This site posed a mixed chemical problem: a binder had to cover exposed hydrophobic side chains while also satisfying the charged and polar groups around them, on a surface made of helices, strands and loops. The target was the regulatory subunit of the short-form, hetero-octameric ATP phosphoribosyltransferase HisG(S)Z from Campylobacteraceae, and the binder was an 84-residue miniprotein. All structures and effects here came from a structure prediction model, and real binding may differ.

Target sequence: MEFKNFDGKVYEHEIPIGSRLYFGKIATLKRDIENLASKILLENGFQEIATPYFSYHQHLSVSPTQLLRFSDHANNQVSLRADSTVDVVRIVLRRLKDTEPKRWFYIQPVFKYPSSEFYQIGAELIGETDLAISVKMVKNLFDKLGLKPHLQISHIEIPRIVCRLLNLPISIFEHGEIEKILNQKEEWLKKLAFVNSVKEIDEIYSIVPDELKEPLSEIKRVAELSQCENLRIVPLYYSKMRYYDKLFFRFLSGNDILSGGGNYEIDGIKSSGFGVYVDALLENLKDKNI

Starting binder sequence: MTLIEKVKKDRERNFTNEELIEAIGALVVEAKIKAGSTGVSFEELEEFEKRFEEAIKEYKEDNTDSEYLWKLFDVIYDRVFGRV

The predicted pose of the binder on its target:
């Protein structure tokens, strides 16, 4: 007997696009990754939290077009969780404010329109802005998994400062119009665009406008403390993410983003956090003897 | 019109080696910004950077291969602005 969907069709894969199935060796590997990450996070003073699948506040960090939305019994808009950070921080600050740990982690999926689901290991360091702590923990996880991804470090304020100094709209960075930036006459800007390393930050430091020196120093500090050999500094990287506002990092392997994090401010509290993208890790580890 | 756009549209090869190197540099920066999400892979970016550094060295040594510069521009352009 063959069962048909509402439209009378039989879908050969039986799983909606973007949804996930884990079984056998892959499910074991997923559990092993999650257990390892939990151990590292617990050893670093984190406590675990599991937030509801349903939320009223996802619009604070995620575009409404990406939300799986519906109405509750009182006609309020509800969505499935598409991003954990805002919900975790709000719950901690409003419900758990008497707890001593400021460090919380979670291992839980997020859901995005139309039928996508993603497993993440997330960590929030509420009231702590030192991103080097996050970078070192994620690097430690990858070292234990036998992965050597590239670390990108950027600072979201640098494109904003450049636009302000040159009287240009931030939409140039939002739309990826980098050649318009490179057409500016300023020699320091051309040199900034090619910076990859701490050494190159040092080489341009004296010629950049003073407003850029603090963000560059912040990048340099995290880069040096990371002790990551596969490091890339990308000063002109800009992201329209709703909450990262200063330092930003990603761990990259090929075309995969394995992890990302940064500084943010939610409910007036300056914090830092990161995510590790379990599905990308599974893809990078499935053929290894680990 | 940007230098990248001018070079792309030039069917007569009216640009100097210095202008080609400048355009390739702009493409490398574009690739660097786009690497790691959609489009350019990190391995591709490393190869582009290596080839660009070699081209600069050859230009400084007065040993530039203009045909190579045009091919390099086209390869990077297609990866940055073309189909994946």

Each mutant was compared with the parent sequence, meaning the best design up to that point.

## Mutant 1: Glu49Thr

With Glu49Thr installed, the design was predicted to be an inferior binder. Glu49, on the binder's third helix, had hydrogen bonded to target Asn196 and formed a salt bridge with target Arg232. Threonine, shorter and uncharged, only grazed them, which probably explained the loss. Glutamate stayed.

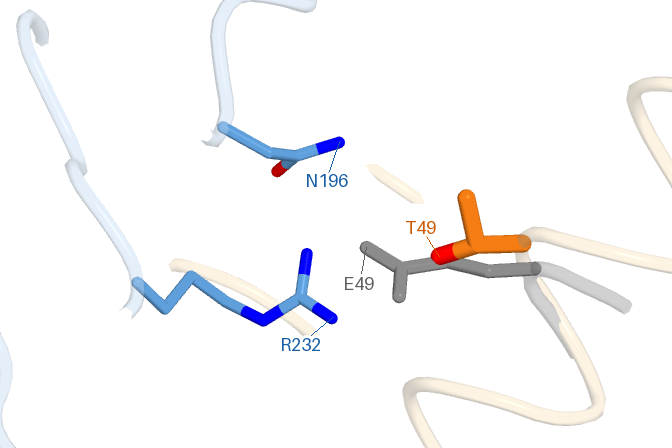
Glu49Thr beside target Asn196 and Arg232, with the old side chain in gray, the new one in orange and target residues in blue. Each close-up shows one of several predicted models, with close polar atoms joined by dashes; the text follows the consensus of the predictions, so the two can differ.

## Mutant 2: Phe42Arg

Carrying Phe42Arg, the binder was expected to bind worse than the parent sequence. Phe42, also on the third helix, had rested against target His150 and Arg232. The model could not place the arginine mutant reliably, so its contacts offered no explanation, though a positive charge near Arg232 was plausibly unwelcome. The substitution was dropped.

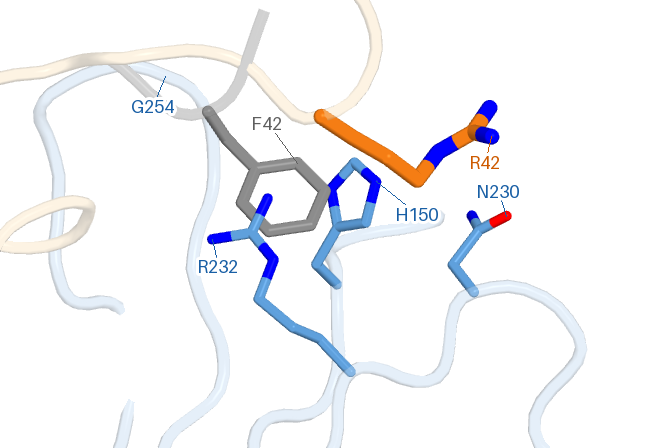
Phe42Arg with target His150, Asn230, Arg232 and Gly254.

## Mutant 3: Phe42Trp

Per the model, binding moved upward after Phe42Trp. Tryptophan kept the packing against target His150 and Arg232 and extended it to Gln152 and Leu252, while binder Lys32 gained a hydrogen bond to the backbone of target Ala193. The larger ring seemed to cover more of these strands. This mutant became the parent sequence.

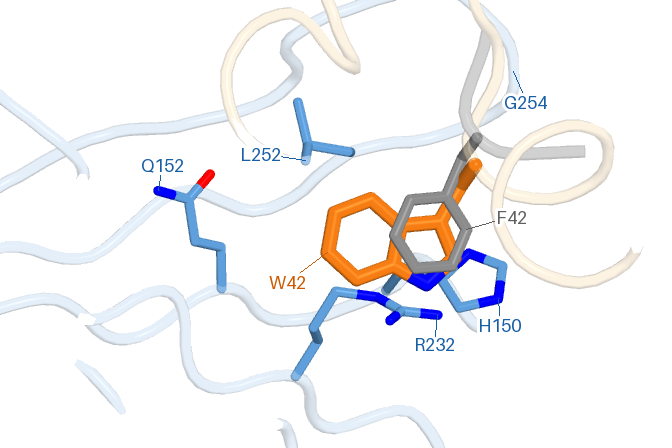
Phe42Trp with target His150, Gln152, Arg232, Leu252 and Gly254.

## Mutant 4: Phe52Tyr

Once the binder acquired Phe52Tyr, the predicted complex was about as stable as before. Both rings packed against target Phe194 from the third helix, and the added hydroxyl found no partner on the target. Phe52 was retained.

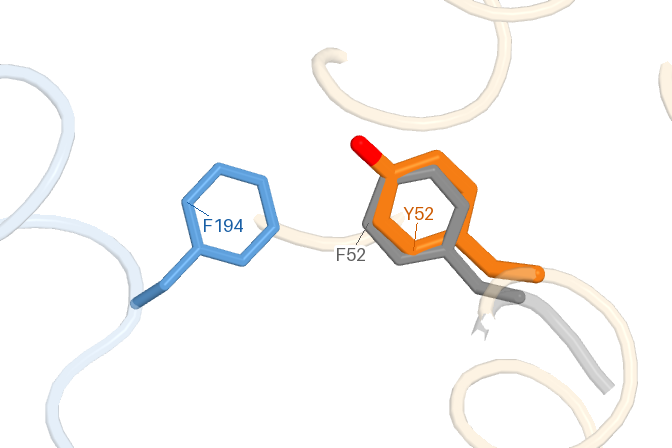
Phe52Tyr next to target Phe194.

## Mutant 5: Ser41Thr

Ser41Thr gave a roughly equivalent binder in the prediction. In the loop before the third helix, Ser41 had touched target Gly254 and used its backbone to hydrogen bond with Asn255. Threonine kept the packing and lost the bond, apparently at little cost. The parent sequence was unchanged.

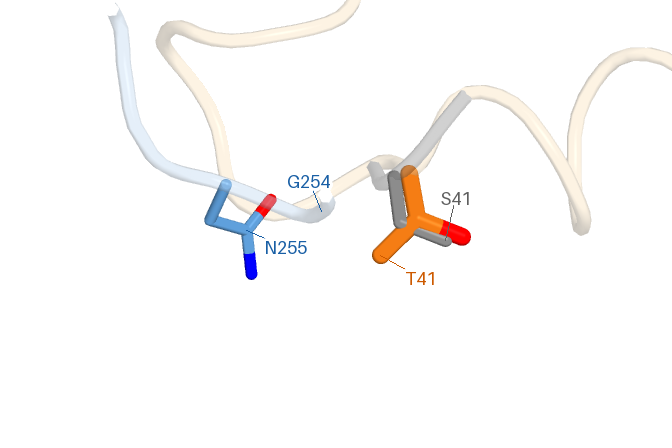
Ser41Thr near target Gly254 and Asn255.

## Mutant 6: Glu30Arg + Glu49Lys

Carrying Glu30Arg + Glu49Lys, the binder was predicted to bind far worse than the parent sequence. On the second helix, Glu30 had leaned on target Ile178. Arg30 instead lay along Gly176, Glu177 and Glu179, bonding to the Gly176 backbone and forming a salt bridge with Glu179. Meanwhile, binder Thr2, Leu3 and Ile4 lost their hydrogen bonds to that glutamate.

Lys49 gave up target Asn196 and Arg232 and held no steady contact. Reversing the charge beside an arginine was a likely cost, but Arg30 may also have competed with the binder's N terminus for Glu179. Neither substitution was kept.

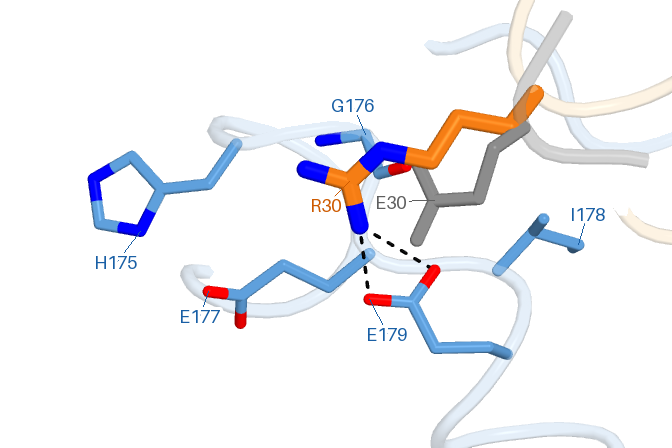
Glu30Arg with target His175, Gly176, Glu177, Ile178 and Glu179.

## Mutant 7: Glu30Gln + Trp42Phe

After Glu30Gln + Trp42Phe, modelled binding rose above that of the parent sequence. Gln30 kept the contact with target Ile178 and added a hydrogen bond to the Gly176 backbone. The restored Phe42 touched everything tryptophan had, plus target Val234.

This mutant differed from the starting design only by Gln30, yet it beat the tryptophan version, so the glutamine evidently helped. Its amide could donate a hydrogen bond where a carboxylate could not, and it removed a negative charge near target Glu177 and Glu179. Both substitutions went forward.

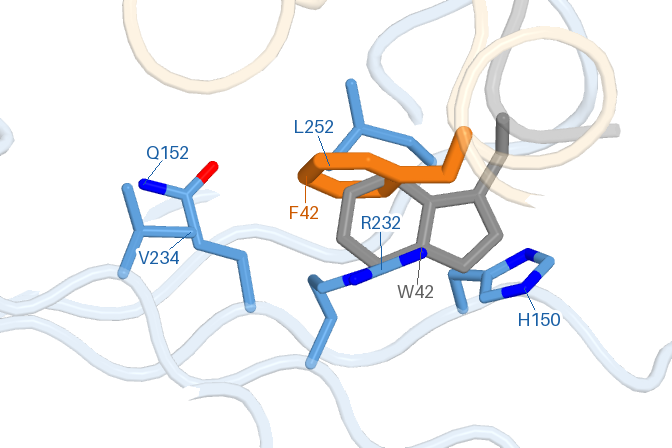
Trp42Phe with target His150, Gln152, Arg232, Val234 and Leu252.

## Mutant 8: Ser41Phe

With the binder bearing Ser41Phe, the complex was expected to be much less stable. The ring packed against target Gly254 and Asn255, but serine's backbone hydrogen bond to Asn255 disappeared. Threonine had lost that bond harmlessly, so bulk in this loop seemed the likelier problem. Ser41 stayed.

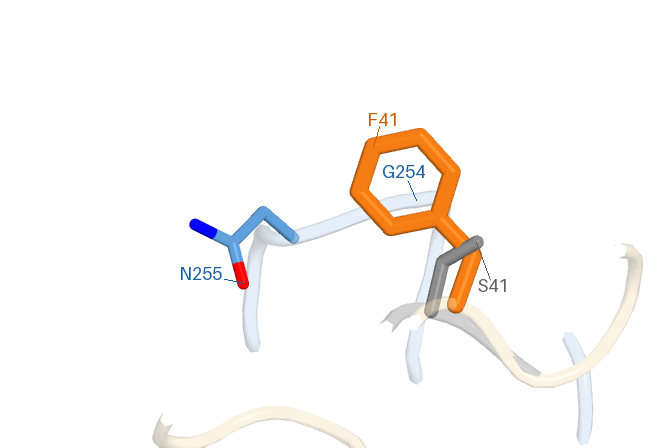
Ser41Phe beside target Gly254 and Asn255.

## Mutant 9: Glu22Phe + Val28Ile

With Glu22Phe + Val28Ile installed in the second helix, the model predicted a superior binder. Glu22 had made no lasting contact, whereas Phe22 lay across target Glu179, Leu182 and Asn183. Val28 had only brushed target Phe194, and Ile28 had no steady target partner. A few neighboring contacts were lost, including binder Val29 against target Leu182.

Replacing an idle acid with a ring that covered a leucine was the more obvious source of the gain, although neither substitution was tested alone. Both entered the parent sequence.

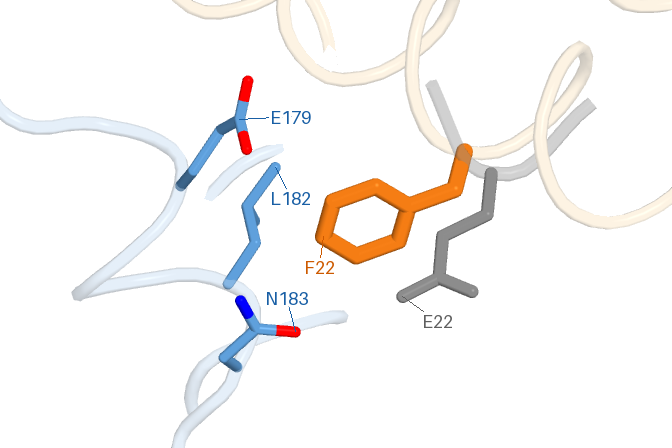
Glu22Phe with target Glu179, Leu182 and Asn183.

## Mutant 10: Ser41Thr + Glu46Asp

The binder carrying Ser41Thr + Glu46Asp was computed to bind far worse than the parent sequence. Thr41 touched target Gly254 as serine had. Asp46, on the third helix, preserved glutamate's hydrogen bond to target His150 and added a salt bridge with Arg232. However, binder Phe22 lost target Glu179 and Asn183, and binder Phe42 lost target Val234.

Since Thr41 had been tolerated in an earlier parent sequence, suspicion fell on the shorter acid, which perhaps shifted the binder to reach its partners. The pair was discarded.

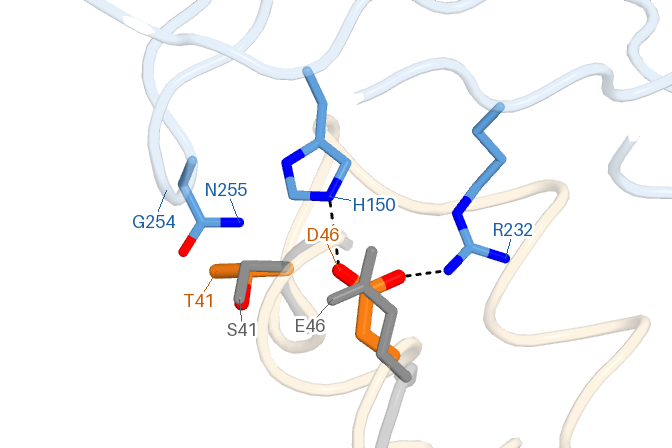
Glu46Asp and Ser41Thr with target His150, Arg232, Gly254 and Asn255.

## Mutant 11: Phe22Asn + Glu49Ala

Per the model, binding moved sharply downward after Phe22Asn + Glu49Ala. Asn22 no longer covered target Glu179, Leu182 and Asn183, and Ala49 could not reach Asn196 or Arg232. Binder Glu46 picked up a salt bridge to Arg232, but that did not rescue the design. Aromatic packing and polar pairing vanished together, so their costs could not be separated. Phe22 and Glu49 remained.

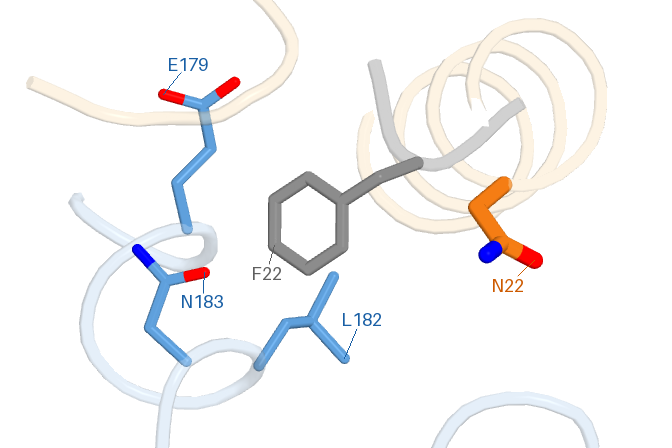
Phe22Asn near target Glu179, Leu182 and Asn183.

## Mutant 12: Ile4Val + Ala26Val

When the binder took on Ile4Val + Ala26Val, the complex was predicted to be about as stable as before. On the first helix, Val4 kept the backbone hydrogen bond to target Glu179 but lost isoleucine's packing there. On the second, Val26 settled against target Ile178, Glu179 and Leu182, which alanine had hardly reached. The changes may have cancelled, or both may have mattered little. Neither was adopted.

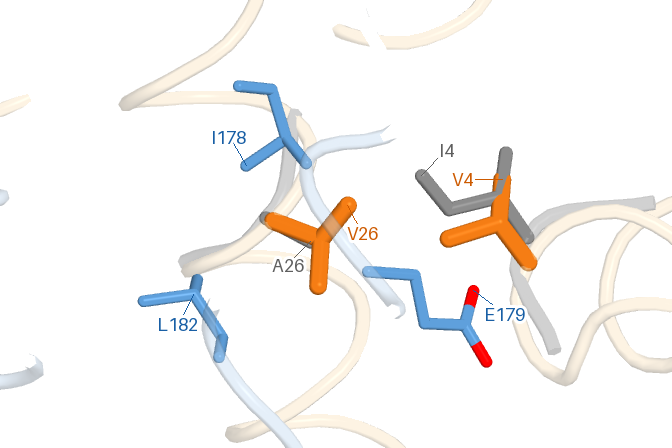
Ala26Val and Ile4Val with target Ile178, Glu179 and Leu182.

## Mutant 13: Ile33Asn

With Ile33Asn installed, the design was expected to be a roughly equivalent binder. Ile33, on the second helix, had packed against target Leu236, while asparagine only skimmed Ile178, Val234, Leu236 and Tyr237. That hydrophobic contact apparently contributed little, or a regained hydrogen bond from binder Thr2 to target Glu179 offset its loss. Ile33 was kept.

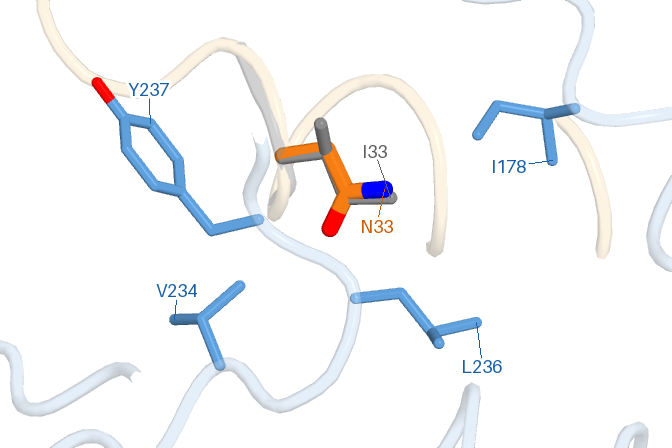
Ile33Asn with target Ile178, Val234, Leu236 and Tyr237.

## Mutant 14: Ala35Val

Carrying Ala35Val, the binder was predicted to bind much like the parent sequence. This loop residue hydrogen bonded to target Arg250 through its backbone, which valine did equally well, so the side chain seemed to matter little. Ala35 stayed.

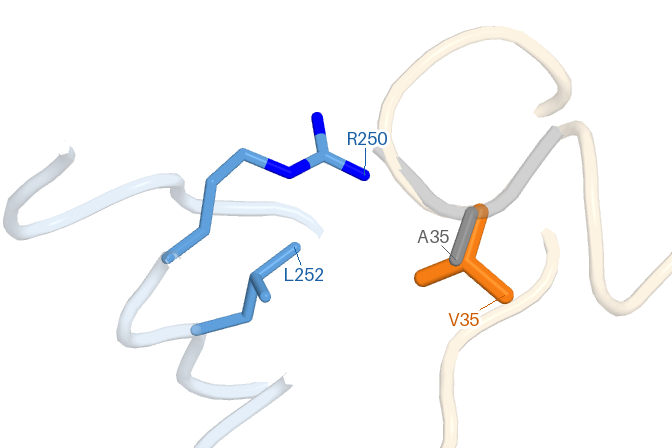
Ala35Val near target Arg250 and Leu252.

## What the predictions favored

The best design overall was mutant 9, which differed from the start by Glu22Phe + Val28Ile + Glu30Gln. It was predicted to bind far better than the starting design, with a confidently modelled interface.

Final binder sequence: MTLIEKVKKDRERNFTNEELIFAIGALIVQAKIKAGSTGVSFEELEEFEKRFEEAIKEYKEDNTDSEYLWKLFDVIYDRVFGRV

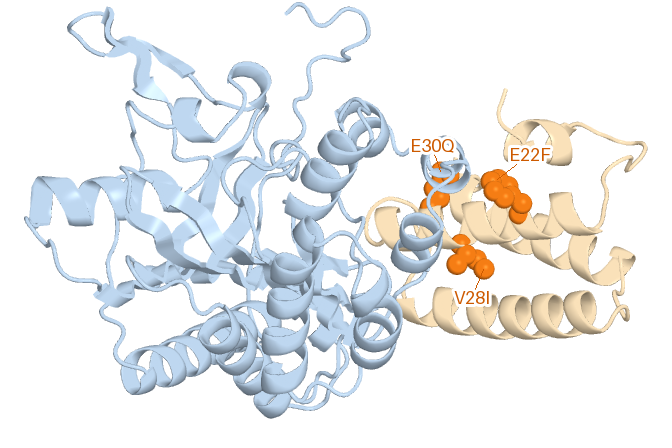
The whole final complex, with the target in pale blue, the binder in pale orange and the side chains that differ from the start as orange spheres.

The predictions favored an aromatic ring at binder position 42, over target His150, Arg232 and Leu252, and probably another at 22, over target Leu182. They preferred neutral glutamine at 30, beside target Ile178, glutamate at 49 for target Asn196 and Arg232, and probably the full reach of glutamate at 46 for target His150. Binder Val29 and Lys32, never varied, supplied packing and hydrogen bonds around target Ala193 to Asn196, while the N-terminal backbone held target Glu179.

Binder positions 33, 35 and 52 tolerated the replacements tried, and 41 accepted a small side chain. The modelled results argued against bulk at 41, arginine at 42, and shortening or reversing the acid at 49. A new salt bridge was also a poor guide by itself, since designs that gained one while losing established contacts were predicted to bind much worse.